The target was a NUDIX hydrolase from Clostridia.

Target sequence: MGYVSDMRRRIGHDPLIFVGASVLLADSKGRLLLQRRADNGLWGYHGGAAELYEEVSAAARRELKEETGLTAGNMTLFGVYSGPRTAYTYPNGDRASIVDVVYLCTDYTGTPHPQQGEVSELRWFDPEELPEDITPTCRPALEEYARRAAVNETHPRG

Starting minibinder sequence: MTEEEKWIAIYREAARLYAAGDKEGVLKVFKENGIPATEQDLKANLKEALAAYPEPLKEFAEVLR

Computed backbone of the complex, before any changes:
């Protein structure tokens, strides 16, 4: 039972601001490991709500490990996404104003395994060929990642 | 009418409009009910609804595949 669940018991469906802690996990070729949700088939990156008093970077590592089995080493802040693009109304009417703190991680260990019951598939995607059925709140960061990848293609870095 | 029945009705109407190709109608239903979405994300929002309410929305499963 976590902070968001506790708040829902107190405020019902009223809008709640909470912090998402997320990881774009990339290989040496710039491909992203994405996960497909078992319940709805939508693709997205890894993450979840930060808990009270938890560092956001620690939350991001914890969620990556839970969802993929991977252990993150060094991470860099990729971006913070908020406002209407990461607002969401869940099917039960819960309204969320999500501040999504997204890290980029290329320094990881382990063999990826999908979290049983929650993740149906893990797959590597070229940023130029991202899946069409994307969780809406993941779109801003995924589009920015793809945009940067396209710029790097026209300006080789070695 | 329970809160759940209200949301099911909203999503059934949205799914019906989606199946009819009326994306503007889906956006209007979403806006009227506080569901933030763009035309690009209509299908994703409806897939979330189908996952939450599979039996009431089952007739739309094919169009939402």
């Amino acid at each position: 039972m976590g902070y968001v669940s506790d708040m829902r018991r107190r405020i019902g469906h009223d809008p709640l601001i909470f912090v998402g802690a997320s990881v774009l996990l990339a290989d040496s070729k710039g491909r992203l490991l994405l996960q497909r949700r078992a319940d709805n088939g939508l693709w997205g990156y890894h993450g979840g709500a930060a808990e009270l008093y938890e560092e956001v970077s620690a939350a991001a590592r914890r969620e990556l490990k839970e969802e993929t089995g991977l252990t993150a080493g060094n991470m860099t802040l990729f971006g913070v996404y908020s406002g209407p693009r990461t607002a969401y109304t869940y099917p039960n009417g819960d309204r969320a104003s999500i501040v999504d703190v997204v890290y980029l991680c290329t320094d990881y260990t382990g063999t990826p395994h999908p979290q049983q019951g929650e993740v149906s598939e893990l797959r590597w995607f070229d940023p130029e060929e991202l899946p069409e059925d994307i969780t809406p709140t993941c779109r801003p960061a995924l589009e920015e990642y793809a945009r940067r990848a396209a710029v790097n293609e026209t300006h080789p870095r070695g | 009418m329970t809160e759940e029945e209200k949301w099911i009705a909203i999503y059934r109407e949205a799914a019906r409009l989606y199946a009819a190709g009326d994306k503007e109608g889906v956006l209007k239903v979403f806006k009227e009910n506080g569901i933030p979405a763009t035309e690009q994300d209509l299908k994703a929002n409806l897939k979330e609804a189908l996952a939450a309410y599979p039996e009431p929305l089952k007739e739309f499963a094919e169009v939402l595949r």

Every structure and binding outcome here came from a prediction model, and none was measured experimentally.

The first mutant was E3Q/E48K/Y53F. The binder's E3 lay against target H13, and its Y53 rested on target P91, hydrogen bonding to the backbone there. Its E48 made a salt bridge to target R37, hydrogen bonded to N40 and Y88, and touched L42. The predicted outcome for engagement of the target was a large loss against the starting design. The binder could not be placed reliably. A lysine facing R37 and the missing tyrosine hydroxyl were both plausible causes, but the edits could not be separated.

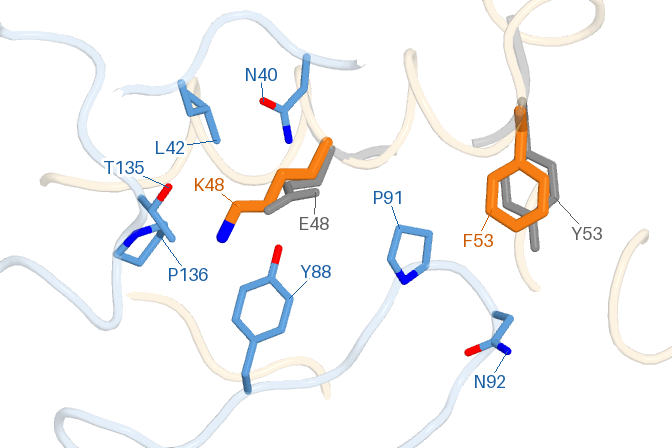
E48K and Y53F overlaid on the earlier pose, with old side chains in gray, new ones in orange, and target residues including N40, Y88 and P91 in blue. Here and below, any dashes link polar atoms that lie close in one sampled model; the text counts only contacts that most of the models share.

K43W replaced a lysine in the binder's third helix that only grazed target D133. With this edit, the binder was predicted to bind far less avidly. No convincing complex emerged. Perhaps a positive charge near that aspartate mattered, or the indole was too bulky.

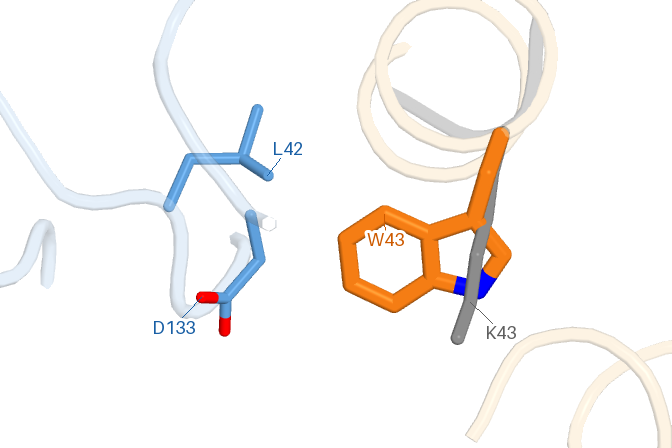
K43W with target L42 and D133.

Y11V changed a first-helix tyrosine that leaned on target P91. When it was introduced, the modelled complex was much weaker, and its geometry became uncertain. Aromatic rings stack well against proline, and valine probably could not reach that far.

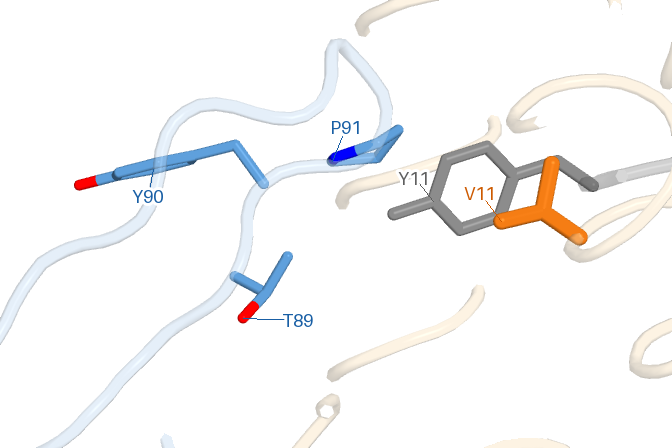
Y11V with target T89, Y90 and P91.

E48P removed the glutamate that bonded to target R37, N40 and Y88. Taken on its own, it was predicted to disfavor binding strongly. No binding mode stood out. Proline could make none of those side-chain bonds and would likely have distorted the third helix as well.

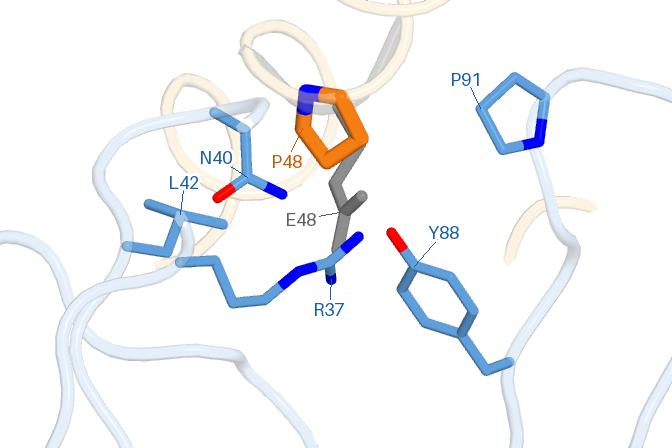
E48P overlaid on the earlier pose, with target R37, N40 and Y88.

E3A trimmed the binder glutamate lying against target H13. The mutation severely compromised predicted affinity and left the docking unresolved. That peripheral contact hardly explained so large an effect.

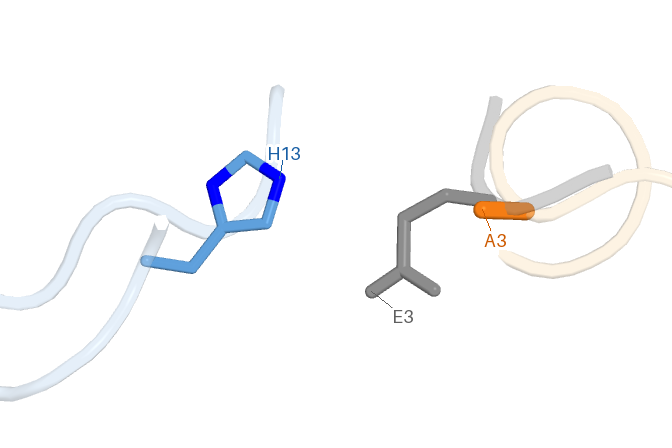
E3A overlaid on the earlier pose, with target H13.

In I35V/E48V/A51L, the binder's I35 had touched target T89, E48 had held its polar network, and A51 had sat against target D39 and N40. Compared with the current lead, still the starting design, this mutant was predicted to reduce affinity greatly. Its placement was unreliable. Valine at 48 would have left polar target groups without a partner, though the other edits may have contributed.

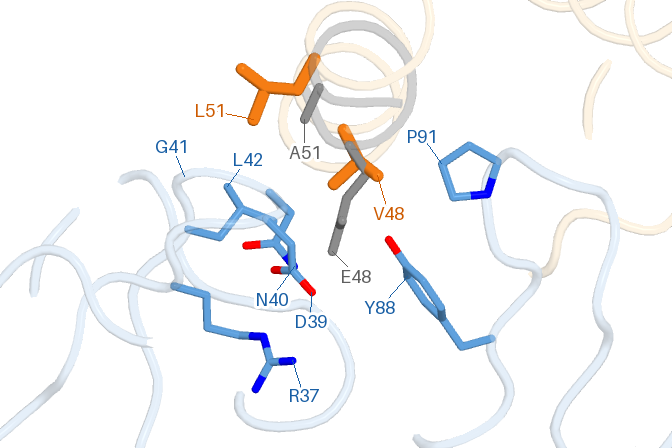
E48V and A51L with target R37, D39, N40 and Y88.

N45H altered a third-helix asparagine that just brushed target Y88 and P136. The computed outcome was an improvement, and the mutant became the current lead. The histidine settled against both residues, probably filling space that asparagine had left open. Binder D41 drew against target R139 and E48 against P91, while E3 let go of H13 and E48 of L42.

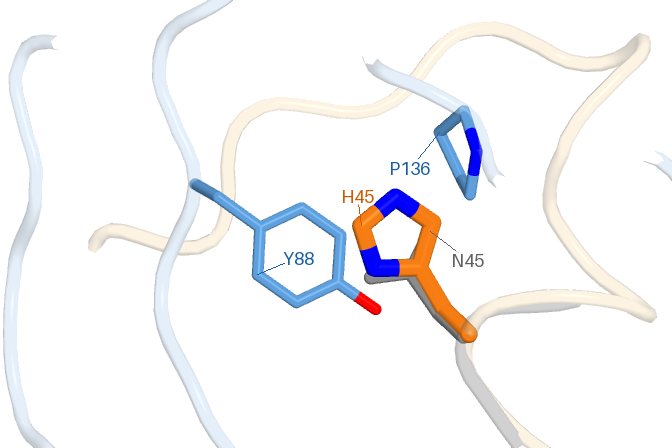
N45H with target Y88 and P136.

P36D changed a binder loop proline resting on target A87 and Y88. With it, the binder was expected to bind much as before, and the lead stood. The aspartate only skimmed target P84, and binder H45 slipped off P136. The proline's contacts were apparently dispensable.

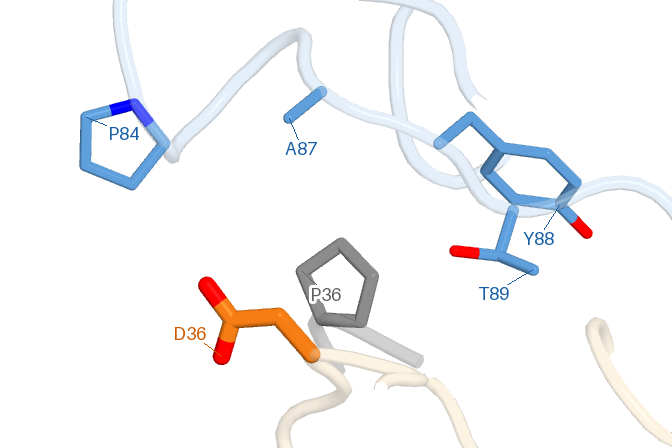
P36D with target P84, A87 and Y88.

Next came G25A/E48D/A51I. Binder G25, in the second helix, had no consistent contact with the target. E48 bridged to target R37, hydrogen bonded to Y88 and touched P91, and A51 met N40. When these edits were introduced, the predicted complex was tighter, and all were carried forward. D48 gave up the salt bridge but hydrogen bonded to both N40 and Y88, I51 touched D39 as well as N40, and A25 stayed off the interface. Binder P36 lost target Y88. No edit could be credited individually, but the R37 bridge was evidently not essential.

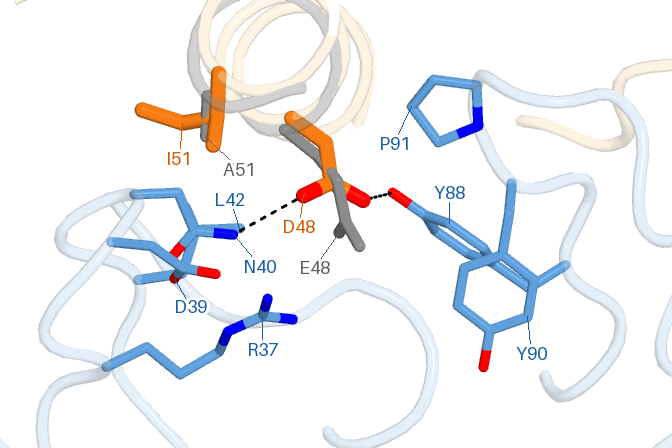
E48D and A51I with target R37, D39, N40 and Y88.

D41T replaced a third-helix aspartate that lay against target P136 and formed a salt bridge with R139. By itself, it appeared binding-neutral in the prediction and was not kept. Threonine retained only the P136 contact, suggesting that this ion pair contributed little.

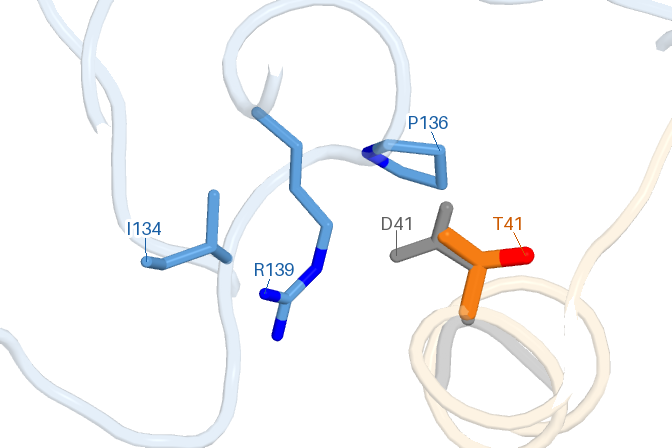
D41T with target P136 and R139.

A44K/A49S/A52L changed three alanines of the third helix. A44 nestled against target L42 and P136, A49 lay at the fringe of P91, and A52 sat directly on it. The combination badly compromised predicted affinity, and no dependable complex formed. A long, charged lysine in the nonpolar spot at 44 was my main suspect, although it was never tested alone.

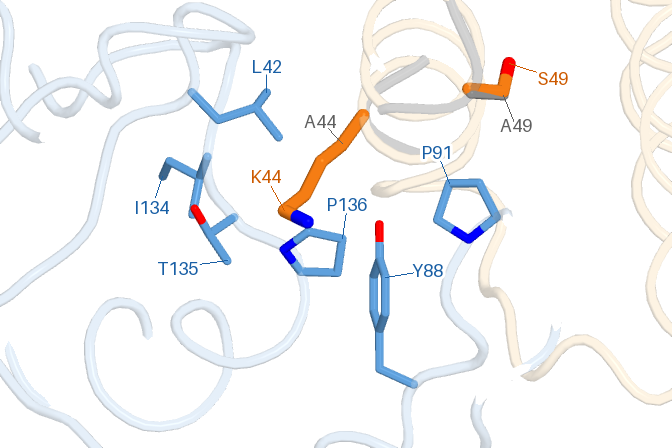
A44K and A49S overlaid on the earlier pose, with target L42, P91 and P136.

P36E returned to the binder's loop proline, which by now touched only target A87. Compared with the current lead, it was predicted to reduce affinity. The glutamate still met A87, and binder D48 gained a salt bridge to target R37, but D41 lost its packing against R139 and K47 against L42. Since aspartate had been tolerated at 36 in an earlier lead, a small shift of the binder seemed a likelier cause than charge alone.

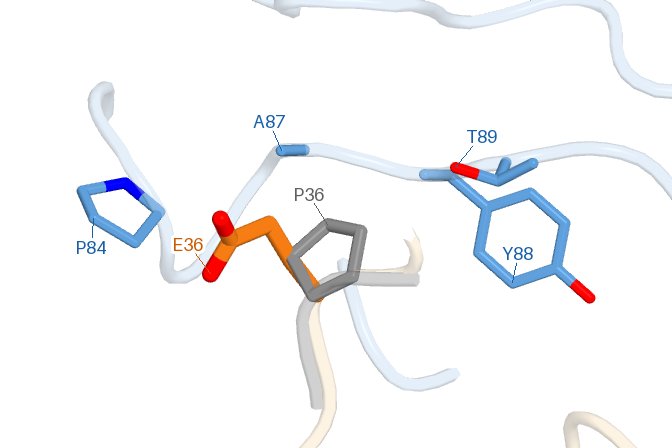
P36E with target P84, A87 and Y88.

H45F exchanged the binder histidine, then resting against target Y88, for another aromatic residue. The predicted outcome was a large loss, with no trustworthy pose. The site may have needed a smaller or more polar side chain, as both histidine and asparagine were.

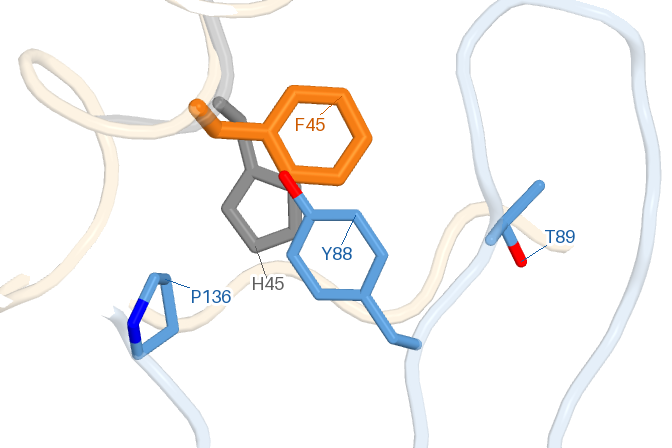
H45F overlaid on the earlier pose, with target Y88, T89 and P136.

A52Y enlarged the alanine at the end of the third helix that sat on target P91. With it, the binder was predicted to bind more avidly, and this became the current lead. The tyrosine covered P91 and reached N92, and binder A49 closed in on P91, although K47 lost its salt bridge to target D133. The broad ring probably buried more of this proline-bearing turn.

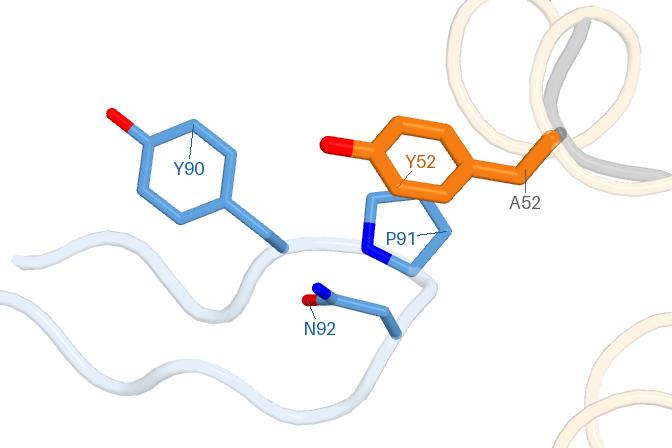
A52Y with target Y90, P91 and N92.

T38V changed a binder loop threonine with no lasting contact to the target. When it was introduced, the modelled complex was essentially no different, and the edit was dropped. The valine came only faintly within reach of target R85, presumably too little to matter.

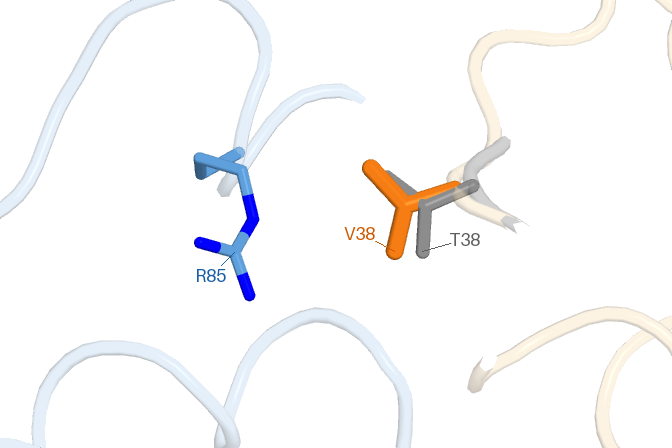
T38V with target R85.

I51G removed the binder side chain lying against target D39 and N40. Taken on its own, it was predicted to favor binding, and it joined the lead. Glycine scarcely reached D39, but binder H45 regained target P136. Meanwhile A49 eased off P91, and K47 came near the like-charged target R36. Taking a bulky hydrophobe away from a polar loop may have let the helix seat better.

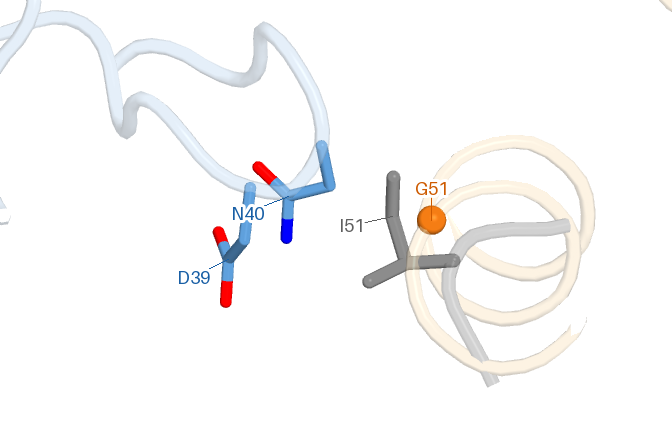
I51G with target D39 and N40.

In D41N/A49V/Y52V, binder D41 had engaged target P136 and R139, A49 had grazed P91, and Y52 had covered P91 and N92. These edits sharply compromised predicted affinity, leaving no credible docking. Since D41T had been tolerated, losing the tyrosine or putting β-branched valines into the helix seemed more likely causes than losing the charge.

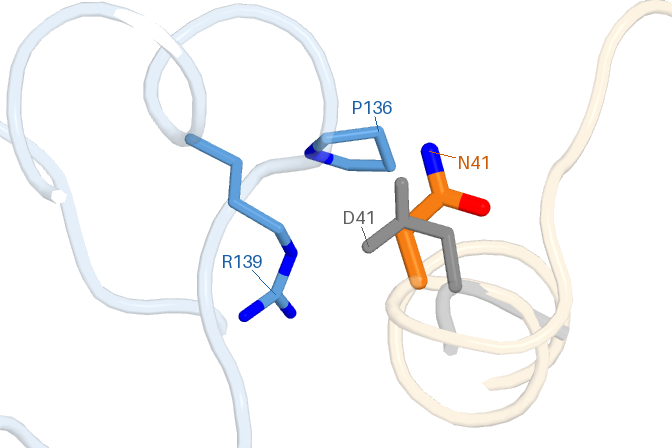
D41N overlaid on the earlier pose, with target P136 and R139.

A49M lengthened the binder alanine at the edge of target P91. Relative to the current lead, it was predicted to roughly preserve affinity, and it was not adopted. Methionine stayed just as marginal. Binder Y53 left P91 and Y11 took over the hydrogen bond to its backbone, an exchange that may have evened out. Binder D48 also approached the like-charged target D39.

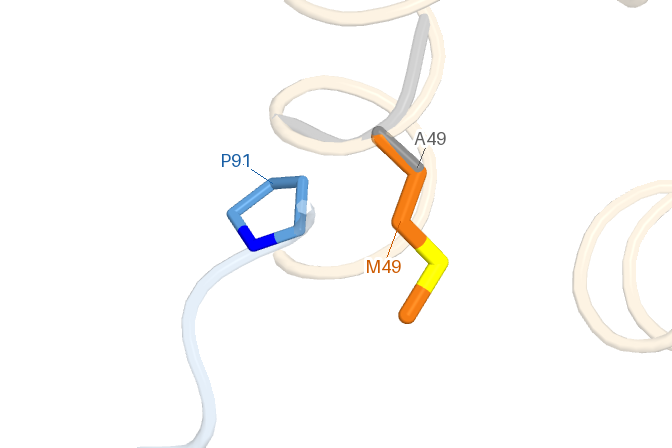
A49M with target P91.

K47L replaced a third-helix lysine that lay along target L42 and D133, close to the positive R36. The predicted outcome was no real change, so the lead stood. Leucine kept both contacts and removed the charge repulsion, but binder H45 lost target P136. The lysine's aliphatic stem probably mattered more than its charge.

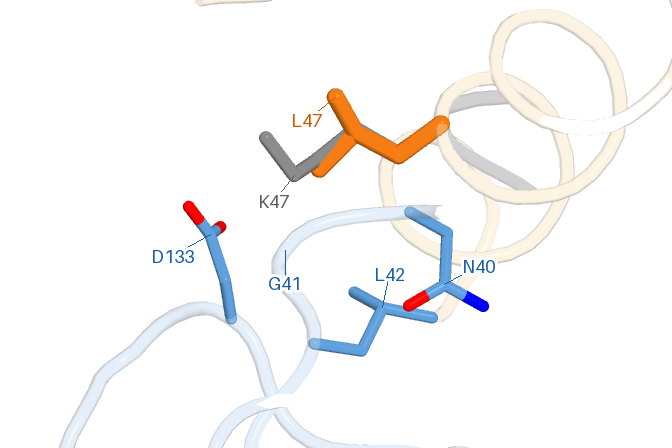
K47L with target L42 and D133.

The best design overall carried G25A/N45H/E48D/A51G/A52Y. It had a confidently modelled interface and was predicted to bind far better than the start.

Final sequence: MTEEEKWIAIYREAARLYAAGDKEAVLKVFKENGIPATEQDLKAHLKDALGYYPEPLKEFAEVLR

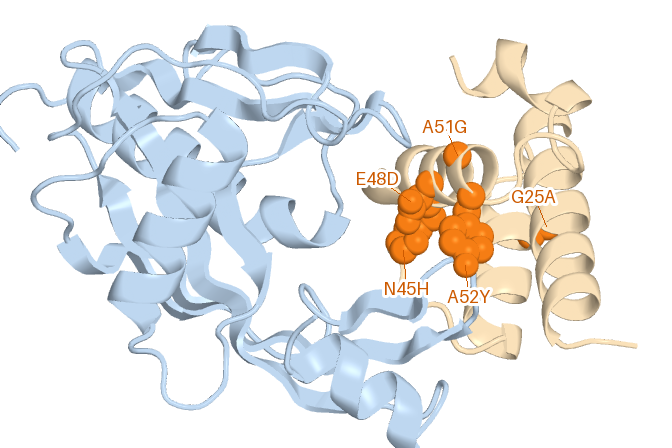
The whole final complex, with the target in pale blue, the binder in pale orange, and side chains that differ from the start as orange spheres.

The predictions favored a binder that surrounded target P91 with aromatic rings: Y11, Y52 and Y53, the last also hydrogen bonding to its backbone. Binder W7, I35 and the backbone of G34 held the neighboring T89, though none was varied alone. Along the third helix, the preferred residues were histidine at 45 against target Y88 and P136, an acid at 48 hydrogen bonding to N40 and Y88, and glycine rather than isoleucine at 51 beside D39. Alanine at 44 fitted against target L42 and P136, and is probably best left small.

Salt bridges were a poor guide to predicted affinity, since those from binder 41, 47 and 48 could each be lost without net harm. Binder K43, which paired with target D133 in the final model, seemed worth keeping. T38V, D41T, K47L, A49M and P36D were tolerated without gain. The predictions argued against valine at 11, tryptophan at 43, phenylalanine at 45, proline at 48, glutamate at 36 and, for unclear reasons, alanine at 3. Every mutant that took the acid away from 48 also fared far worse.